The starting design is an antibody Fv set against the quinol monooxygenase YgiN from Rhizobium. Every structure and binding outcome here is a computer prediction, not a measurement.

Target sequence: MLIAIVDFIVAPESRDAVVARLLQDSKAIRAMEGNLAFSPYVDPVDEKAVRVWHEWRDVEHFRAYTASEIFKQLGLVLRPLMKAPPVSRRMMSEVLETVA

Starting design: VH: QVQLVQSGAEVKKPGASVKVSCKASGYTFTGYVMHWVRQAPGQGLEWMGRIDPYYGETKYAPRLQDRVTMTRDTSTSTVYMELSSLRSEDTAVYYCARDKDGSVGYWGQGTTVTVSS VL: DVVMTQSPLSLPVTLGQPASISCKSSQSLDQGLGWIYLNWFQQRPGQSPRRLIYWVDERDSGVPDRFSGSGSGTDFTLKISRVEAEDVGVYYCMQESSLSNTFGQGTRLEIK

Modelled complex:
């Protein structure tokens, strides 16, 4: 499983709009083949910080997402609002256990 | 309309400091990152760093981080770049440049700083 | 630090002919999984730089459509389909990241 964590900063007054756009696109992204999760988060202390957590079955499904029209259109909306390029970390992972 | 107006030319001696100003108008000052870029005579462009004027957060080029300080004054919509311990190789035109569409886009007119003995 | 290498450094072009400028990075700007922040700037003699292209291939407002950008990974190209007299100047690529920004060394375009 691939986990991608994307961190970026925006103006505090833009953060609600950024999160709203991520939620709007999340339905379509979660419907893509190989998506296991896609969720935006905000930092409770740093009012400029946004994090996107997403999980993909493998690297190939993630590459299909980054090549998609959805990804391009999301970038055209979000990049102008980012105060610096995002930091994206991608990890191949295995679930050791789920405790529920 | 976005305007970036920089302070006038300066002549300094080695070992001194210089502080260049960049006054912004035509937009919400705290909403956009400001970059500083310099160009030595006959040379290419060198990125010096950026400041987010909202809280004043900075990121500096590693080669300059020990000598450069960027600040802002939100009441005058002005960004400052101060370079200390000047050397002759710091002779350059210094530009402020504002973020546009998420990347460096709008440029000031430039400020010539000459360091000579 | 990411090193950006331009070629050629000097580009004499016949008026009306195409021109192509290469920019190569020391490491991938898109590790195959992200948005690429690669820009092109034009500096006419005695002027401040002007952005032409951002995000590899997005033309800035007011930039003629004879300018185009392309590339991925480590290899990027600025093309001018038909060079005009007003295109004389120095062209720079630049990468942006969360850590730092770096410029290429510049390509001087001249009409021969």
């Amino acid at each position: 499983m691939l986990i991608a964590i994307v961190d970026f900063i925006v103006a505090p007054e833009s953060r609600d709009a950024v999160v709203a756009r991520l939620l709007q696109d999340s339905k379509a992204i979660r419907a893509m083949e190989g998506n296991l999760a896609f969720s935006p988060y905000v930092d409770p202390v740093d009012e400029k910080a946004v994090r996107v957590w997403h999980e993909w079955r493998d690297v190939e499904h993630f590459r299909a997402y980054t090549a998609s029209e959805i990804f391009k259109q999301l970038g055209l909306v979000l990049r102008p609002l980012m105060k610096a390029p995002p930091v994206s970390r991608r990890m191949m992972s295995e679930v050791l256990e789920t405790v529920a | 309309q976005v305007q970036l107006v920089q302070s006038g030319a300066e002549v300094k001696k080695p070992g001194a400091s210089v502080k260049v100003s960049c006054k912004a108008s035509g937009y919400t000052f705290t909403g956009y990152v400001m970059h500083w870029v310099r160009q030595a005579p006959g040379q290419g462009l060198e990125w010096m760093g950026r400041i987010d004027p909202y809280y004043g957060e900075t990121k500096y080029a590693p080669r300059l981080q020990d000598r450069v300080t960027m600040t802002r004054d939100t009441s005058t919509s002005t960004v400052y770049m101060e370079l200390s311990s000047l050397r002759s190789e710091d002779t350059a035109v210094y530009y402020c440049a504002r973020d546009k569409d998420g990347s460096v886009g709008y440029w000031g007119q430039g400020t010539t700083v000459t360091v000579s003995s | 630090d990411v090193v950006m290498t331009q070629s050629p450094l000097s580009l004499p072009v016949t008026l009306g002919q195409p021109a192509s400028i290469s920019c190569k990075s020391s490491q991938s700007l898109d590790q195959g999984l992200g948005w690429i922040y690669l820009n092109w700037f034009q500096q006419r003699p005695g002027q401040s730089p002007r952005r032409l292209i951002y995000w590899v291939d997005e033309r800035d407002s007011g930039v003629p459509d004879r300018f185009s950008g392309s590339g991925s990974g480590t290899d990027f190209t600025l093309k001018i389909s038909r060079v005009e007299a007003e295109d004389v100047g120095v062209y720079y690529c630049m990468q942006e990241s969360s850590l730092s920004n770096t410029f290429g060394q510049g390509t001087r375009l001249e009409i021969k």

Binder residues are marked HC (heavy chain) or LC (light chain), and unmarked ones belong to the target. Numbering runs sequentially along each chain rather than following an antibody scheme.

The heavy chain gathers around Lys48 and Lys83. HC Asp52 forms salt bridges with both, HC Glu57 also pairs with Lys48, and Lys83 lies against HC Val33 and shares a backbone hydrogen bond with HC Thr30. HC Tyr54 rests on Pro12, while HC Tyr55 hydrogen-bonds to Glu47. The light chain supplies aromatic rings, with LC Trp35, LC Tyr37 and LC Trp55 spread over the surface from Phe71 to Pro86.

Each step makes replacements in the incumbent, the best design so far.

## Step 1: HC D52E

With HC D52E, binding is expected to fall sharply relative to the starting design. This CDR-H2 aspartate bridges Lys48 and Lys83, whereas the glutamate variant cannot be placed reliably on the target. The charge is the same, so the extra methylene probably carries the carboxylate out of position.

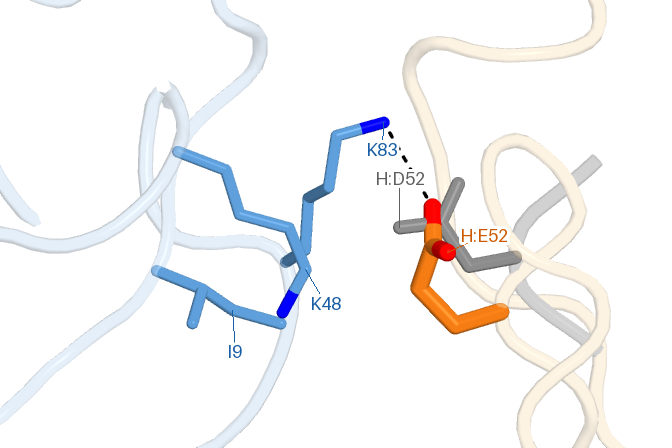
HC D52E, with the old side chain in gray, the new one in orange, and target residues Ile9, Lys48 and Lys83 in blue. The close-ups each come from a single predicted structure, whose polar contacts are dashed; the discussion ignores those that don't recur across predictions.

## Step 2: HC T30V

The predicted effect of HC T30V on binding is neutral. The hydrogen bond from this CDR-H1 position to Lys83 involves the backbone and survives with valine, suggesting that the threonine hydroxyl is dispensable. Elsewhere, HC Glu57 comes near the like-charged Asp46. The starting design remains the incumbent.

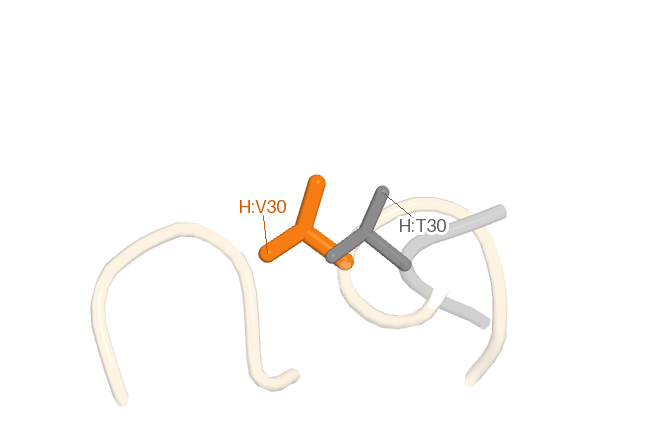
HC T30V, with no target residue close enough to draw.

## Step 3: HC Y55K and LC Y37G/S98L

In the variant combining HC Y55K with LC Y37G/S98L, the modelled hold on the target is weaker, and the set is dropped. HC Tyr55 meets Glu47 and Lys48 in the incumbent, LC Tyr37 covers Arg79, Pro85 and Pro86, and LC Ser98 grazes Pro85 and Val87. The variant has no dependable pose. Losing the ring over the prolines or putting lysine beside Lys48 could each be costly.

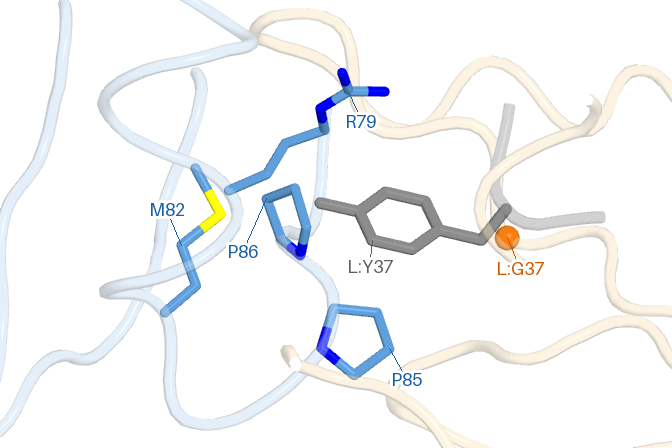
LC Y37G beside Arg79, Met82, Pro85 and Pro86.

## Step 4: HC G31W and LC L33V/S97W

Together, HC G31W and LC L33V/S97W are predicted to make the antibody bind far worse, so none is kept. The original residues only brush the target: HC Gly31 at Lys83, LC Leu33 at Thr66 and Arg90, and LC Ser97 at Pro85. The tryptophans may be too bulky, but without a trustworthy pose the cause stays open.

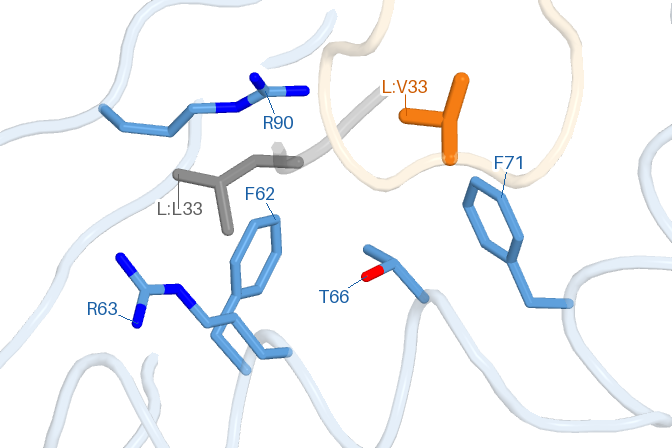
LC L33V laid onto the earlier design's pose, near Phe62, Thr66, Phe71 and Arg90.

## Step 5: HC D99N

Once HC D99N is made, binding is expected to increase relative to the incumbent. The CDR-H3 aspartate only skims Met82, while asparagine forms a hydrogen bond to the backbone of Lys83. An amide can donate a hydrogen bond where a carboxylate cannot, which plausibly explains the gain. LC Gln31 also picks up a backbone hydrogen bond to Arg90, though HC Glu57 moves near Asp46. This variant becomes the incumbent.

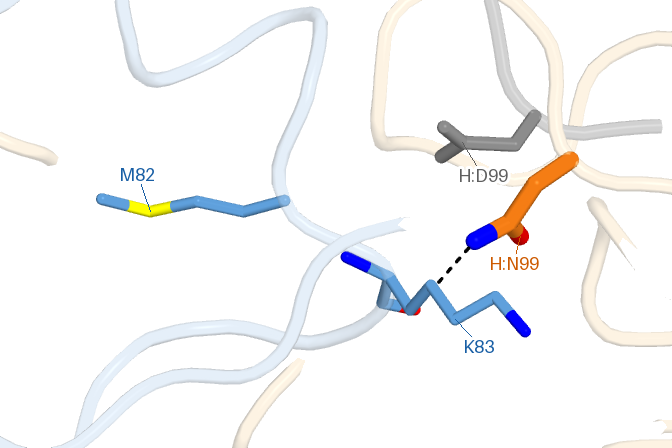
HC D99N with Met82 and Lys83.

## Step 6: HC G31K

The computed effect of HC G31K on binding is positive, and the replacement is carried forward. Glycine in this CDR-H1 position lightly touches Ala11 and Lys83, and lysine extends that faint contact to Glu13 and Ser14. Meanwhile, LC Leu33 loses its packing against Arg90. Long-range attraction to Glu13 may help, but no salt bridge appears, and the contacts do not clearly explain the gain.

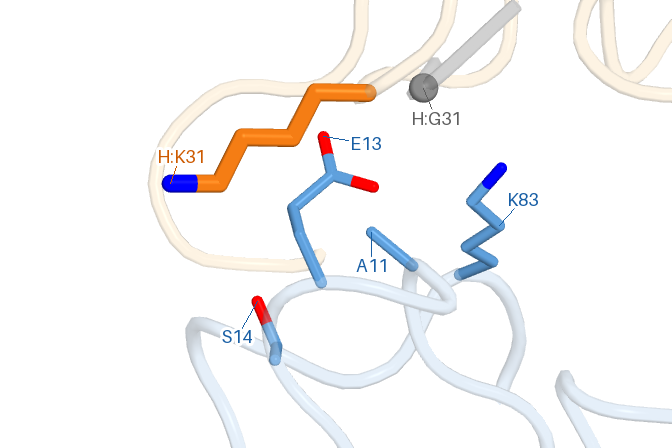
HC G31K near Ala11, Glu13, Ser14 and Lys83.

## Step 7: HC G102L

In the HC G102L variant, the predicted grip on the target is far weaker. This CDR-H3 glycine sits just within reach of Arg79, Pro80 and Met82, and with leucine no convincing complex emerges. There may be no room for a side chain, or the loop may need a backbone shape that favors glycine. The incumbent stands.

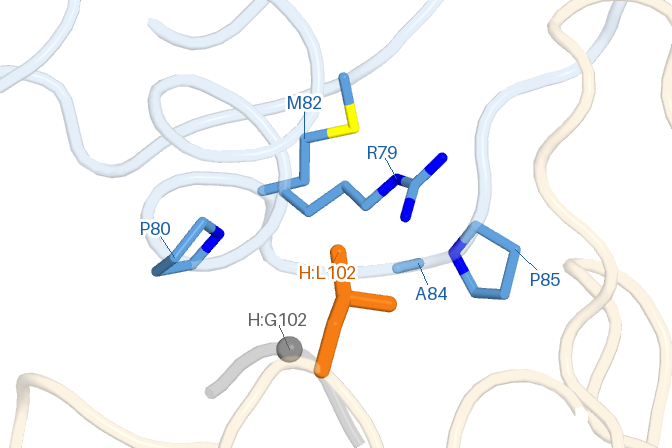
HC G102L among Arg79, Pro80, Met82, Ala84 and Pro85.

## Step 8: LC L33Y

LC L33Y is predicted to leave the antibody binding much as before. In the incumbent, this CDR-L1 leucine lies against Phe71, Pro86 and Ser88. Tyrosine keeps Phe71 and Ser88 but exchanges Pro86 for Thr66, apparently an even trade. Leucine stays.

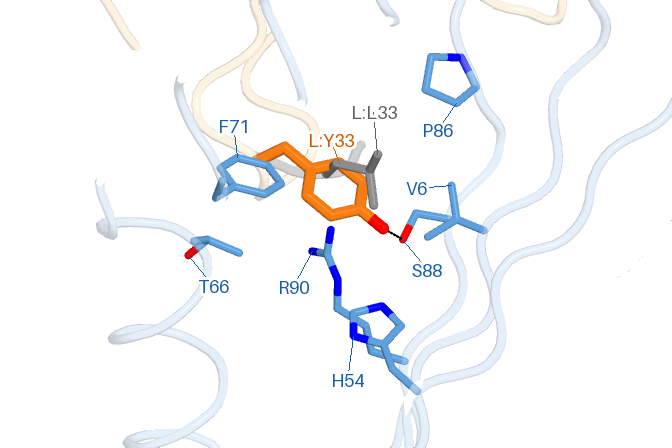
LC L33Y with neighbors including Thr66, Phe71, Pro86 and Ser88.

## Step 9: LC L33W/Y37T/S97W

With LC L33W/Y37T/S97W, binding is expected to drop far below that of the incumbent, which is retained. The replacements alter LC Leu33 against Phe71, Pro86 and Ser88, LC Tyr37 over Pro85 and Pro86, and LC Ser97 at the edge of Pro85. The variant's placement is uncertain. Threonine is unlikely to cover prolines as a ring does, but either tryptophan could also contribute.

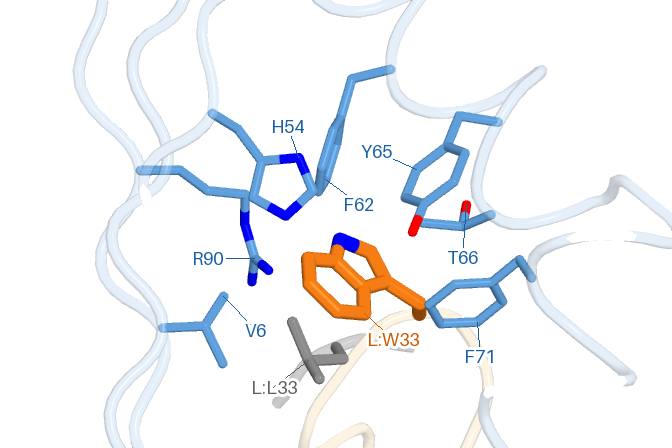
LC L33W laid onto the earlier design's pose, near Phe62, Tyr65, Thr66, Phe71 and Arg90.

## Step 10: HC Y55D/S103V and LC S97T

The joint effect of HC Y55D/S103V and LC S97T on predicted binding is positive, and all three enter the incumbent. HC Asp55 gives up the tyrosine's hydrogen bond to Glu47 and forms a salt bridge with Lys48, joining HC Asp52 and HC Glu57 around that lysine. HC position 103 makes no lasting target contact before or after, and LC Thr97 grazes Pro85 just as serine does. The salt bridge is the most visible explanation, though no variant isolates it.

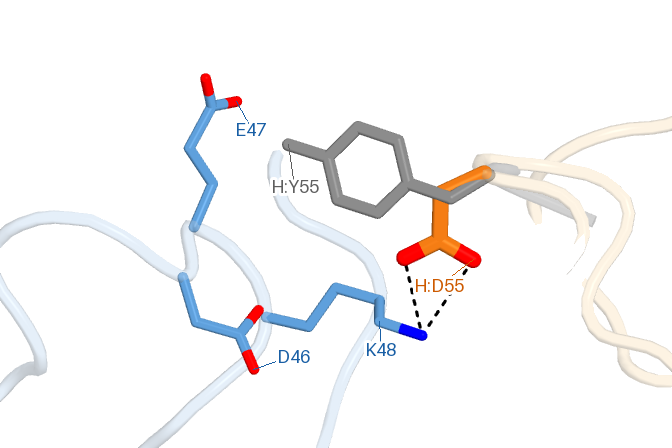
HC Y55D beside Asp46, Glu47 and Lys48.

## Step 11: HC Y54E/D55W and LC L33Y

In the variant carrying HC Y54E/D55W and LC L33Y, the computed hold is far weaker, and the incumbent stays. HC Glu54 still touches Pro12, but loses the tyrosine's contacts with Glu47 and Lys48 and puts negative charge near Glu13. HC Trp55 leans on Lys48 without a salt bridge, and HC Asp52 loses its own bridge to that lysine.

LC Tyr33 adds Pro86 to the leucine's contact with Ser88, while LC Trp35 gains Leu74 and a hydrogen bond to the Phe71 backbone. Since LC L33Y alone is about neutral in step 8, the CDR-H2 pair is the likelier cause.

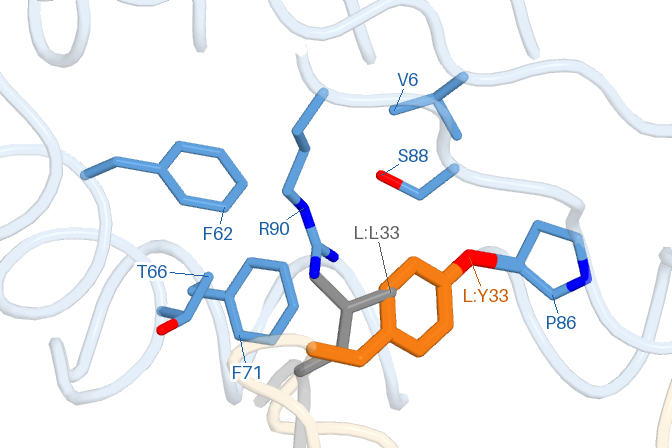
LC L33Y near Phe62, Thr66, Phe71, Pro86 and Ser88.

## Step 12: HC Y54I/D55G/G102E

HC Y54I/D55G/G102E makes the antibody bind far worse in the prediction and is set aside. It removes the ring that meets Pro12, Glu47 and Lys48, deletes an acid paired with Lys48, and adds a side chain beside Arg79, Pro80 and Met82. No reliable pose results, and the three effects cannot be separated.

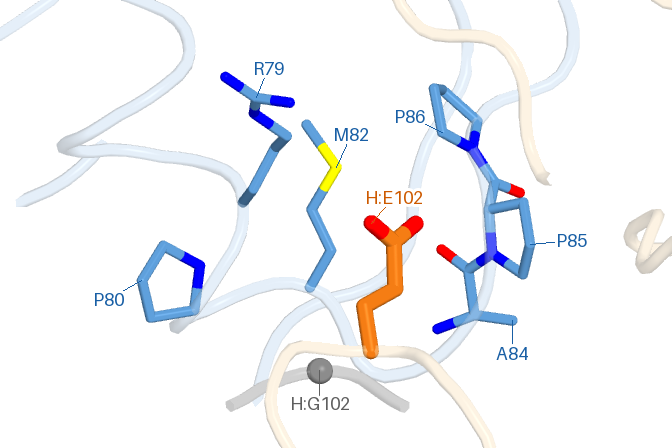
HC G102E with Arg79, Pro80, Met82, Ala84, Pro85 and Pro86.

## Step 13: HC G102A

Once HC G102A is introduced, binding is expected to decrease steeply. Glycine only brushes Arg79, Pro80 and Met82, whereas alanine presses against Met82 and Ala84. That added contact does not itself explain the loss. As with leucine, tight space or a need for glycine's backbone freedom would fit, and here even a methyl group seems too much. Glycine is kept.

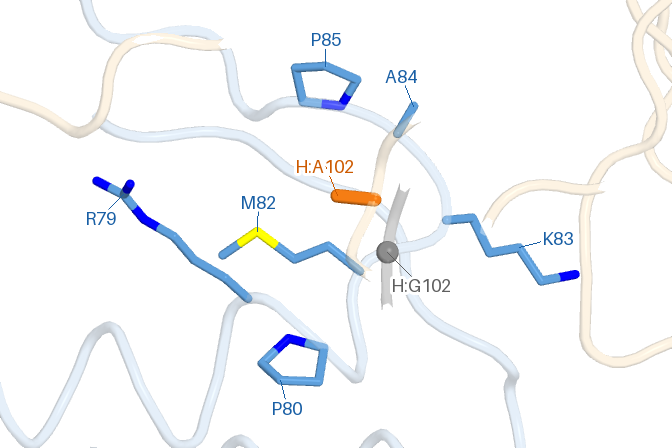
HC G102A among Arg79, Pro80, Met82, Lys83, Ala84 and Pro85.

## Step 14: HC T28K

The modelled effect of HC T28K on binding is neutral, leaving the incumbent in place. The CDR-H1 threonine hardly reaches Glu13, while lysine lies against it and forms a salt bridge. LC Glu96 also gains contact with Pro85. At the rim of an interface, an ion pair may only just repay the cost of shedding water and ordering a flexible side chain.

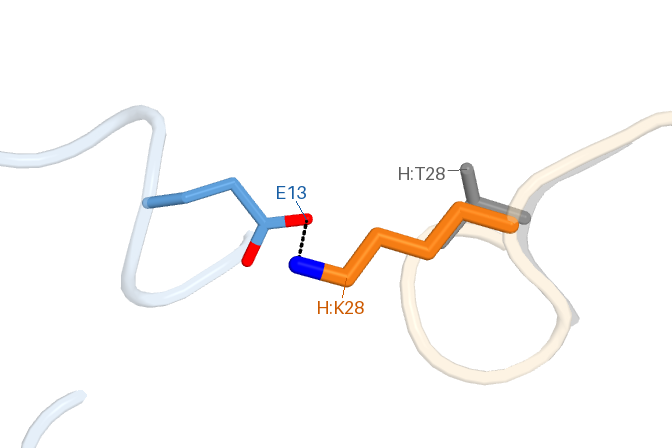
HC T28K next to Glu13.

## Step 15: LC Y37K

In the LC Y37K variant, the predicted hold on the target is much weaker. The CDR-L1 tyrosine covers Pro85 and Pro86, but lysine keeps only Pro85. HC Asn99 also loses its hydrogen bond to Lys83, and LC Trp55 slips off Pro80. Aromatic faces stack well on prolines, and this one may steady its neighbors too, which fits the losses in the sets containing glycine or threonine here. Tyrosine stays.

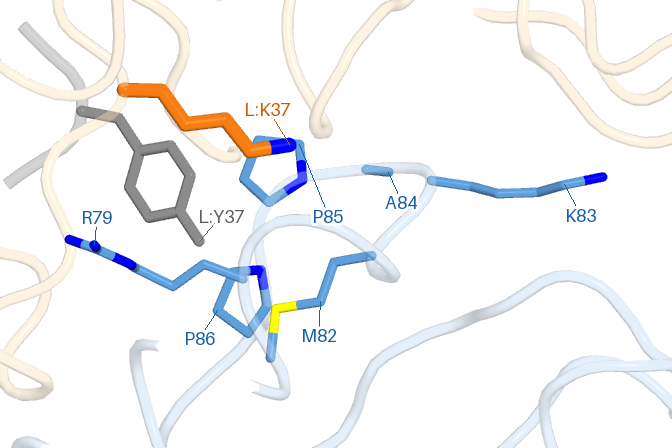
LC Y37K near Arg79, Met82, Lys83, Ala84, Pro85 and Pro86.

## Step 16: HC D52Y/E57Y and LC S98L

HC D52Y/E57Y with LC S98L is predicted to make the antibody bind far worse, and is not adopted. The tyrosines replace acids that pair with Lys48 and, for HC Asp52, Lys83. Leucine adds bulk where serine skims Ala84, Pro85 and Val87. Lost charge pairing is a likely cause, but the pose is unresolved and the leucine may share the blame.

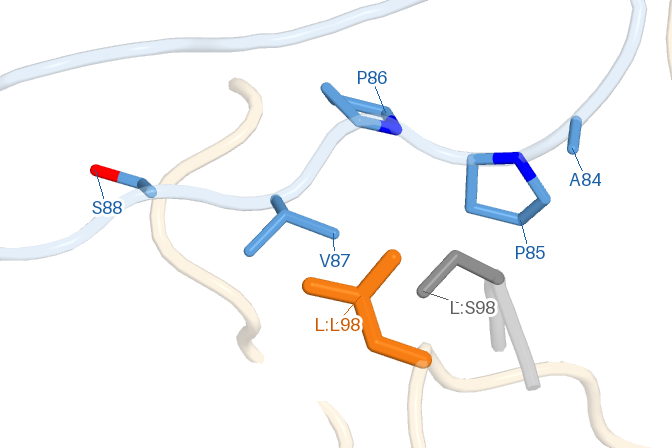
LC S98L laid onto the earlier design's pose, beside Ala84, Pro85, Pro86, Val87 and Ser88.

## Step 17: LC Q31K

With LC Q31K, binding is expected to stay level with the incumbent. Glutamine and lysine at this CDR-L1 position both make the backbone hydrogen bond to Arg90, so the choice between them seems to matter little. Glutamine is retained.

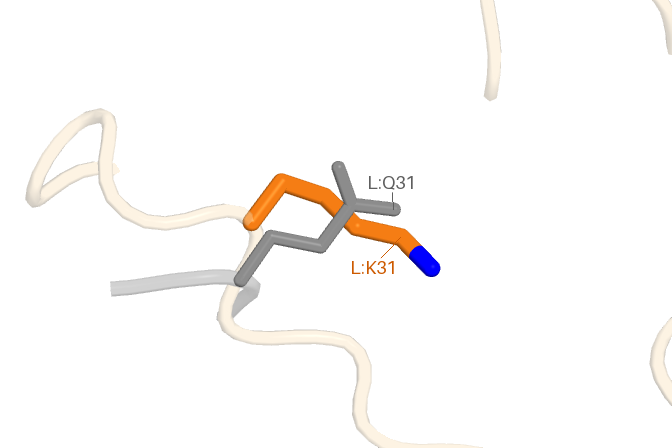
LC Q31K, with no target residue near enough to show.

## What this target wants

The best design is the incumbent from step 10, which carries HC G31K/Y55D/D99N/S103V and LC S97T. Its predicted binding ranks far above that of the start, and its interface is modelled with confidence.

Final design: VH: QVQLVQSGAEVKKPGASVKVSCKASGYTFTKYVMHWVRQAPGQGLEWMGRIDPYDGETKYAPRLQDRVTMTRDTSTSTVYMELSSLRSEDTAVYYCARNKDGVVGYWGQGTTVTVSS VL: DVVMTQSPLSLPVTLGQPASISCKSSQSLDQGLGWIYLNWFQQRPGQSPRRLIYWVDERDSGVPDRFSGSGSGTDFTLKISRVEAEDVGVYYCMQETSLSNTFGQGTRLEIK

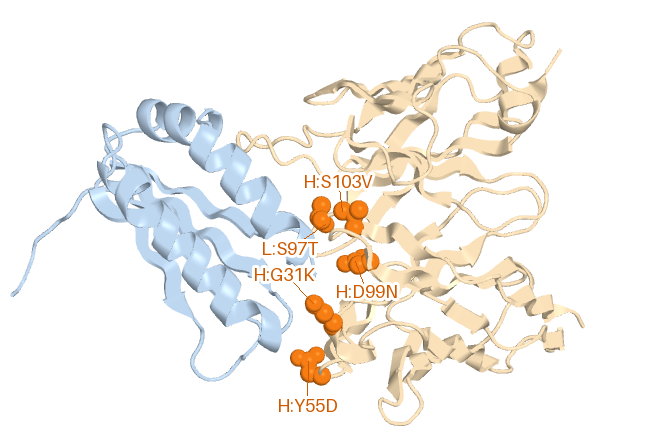
The whole final complex, with the target in pale blue, the binder in pale orange, and side chains that differ from the start as orange spheres.

The predictions favor an acidic CDR-H2 facing the target's lysines: a short aspartate at HC 52 between Lys48 and Lys83, with HC Asp55 and HC Glu57 also on Lys48. Beside them, HC Tyr54 covers Pro12 and hydrogen-bonds to Glu47. They also favor asparagine over aspartate at HC 99, facing the Lys83 backbone, and lysine over glycine at HC 31, near Glu13.

On the light chain, the modelled interface rests on aromatic rings, most clearly LC Tyr37 over Pro85 and Pro86. LC Trp35 and LC Trp55 cover the helical surface around Phe71, Arg79 and Pro80, although no replacement tests them. Predicted binding changes little with the single replacements tried at HC 28, HC 30, LC 31 and LC 33.

The changes to avoid, on these predictions, are lengthening HC Asp52, stripping the acids around Lys48, taking the ring from LC 37, and giving HC Gly102 even a small side chain.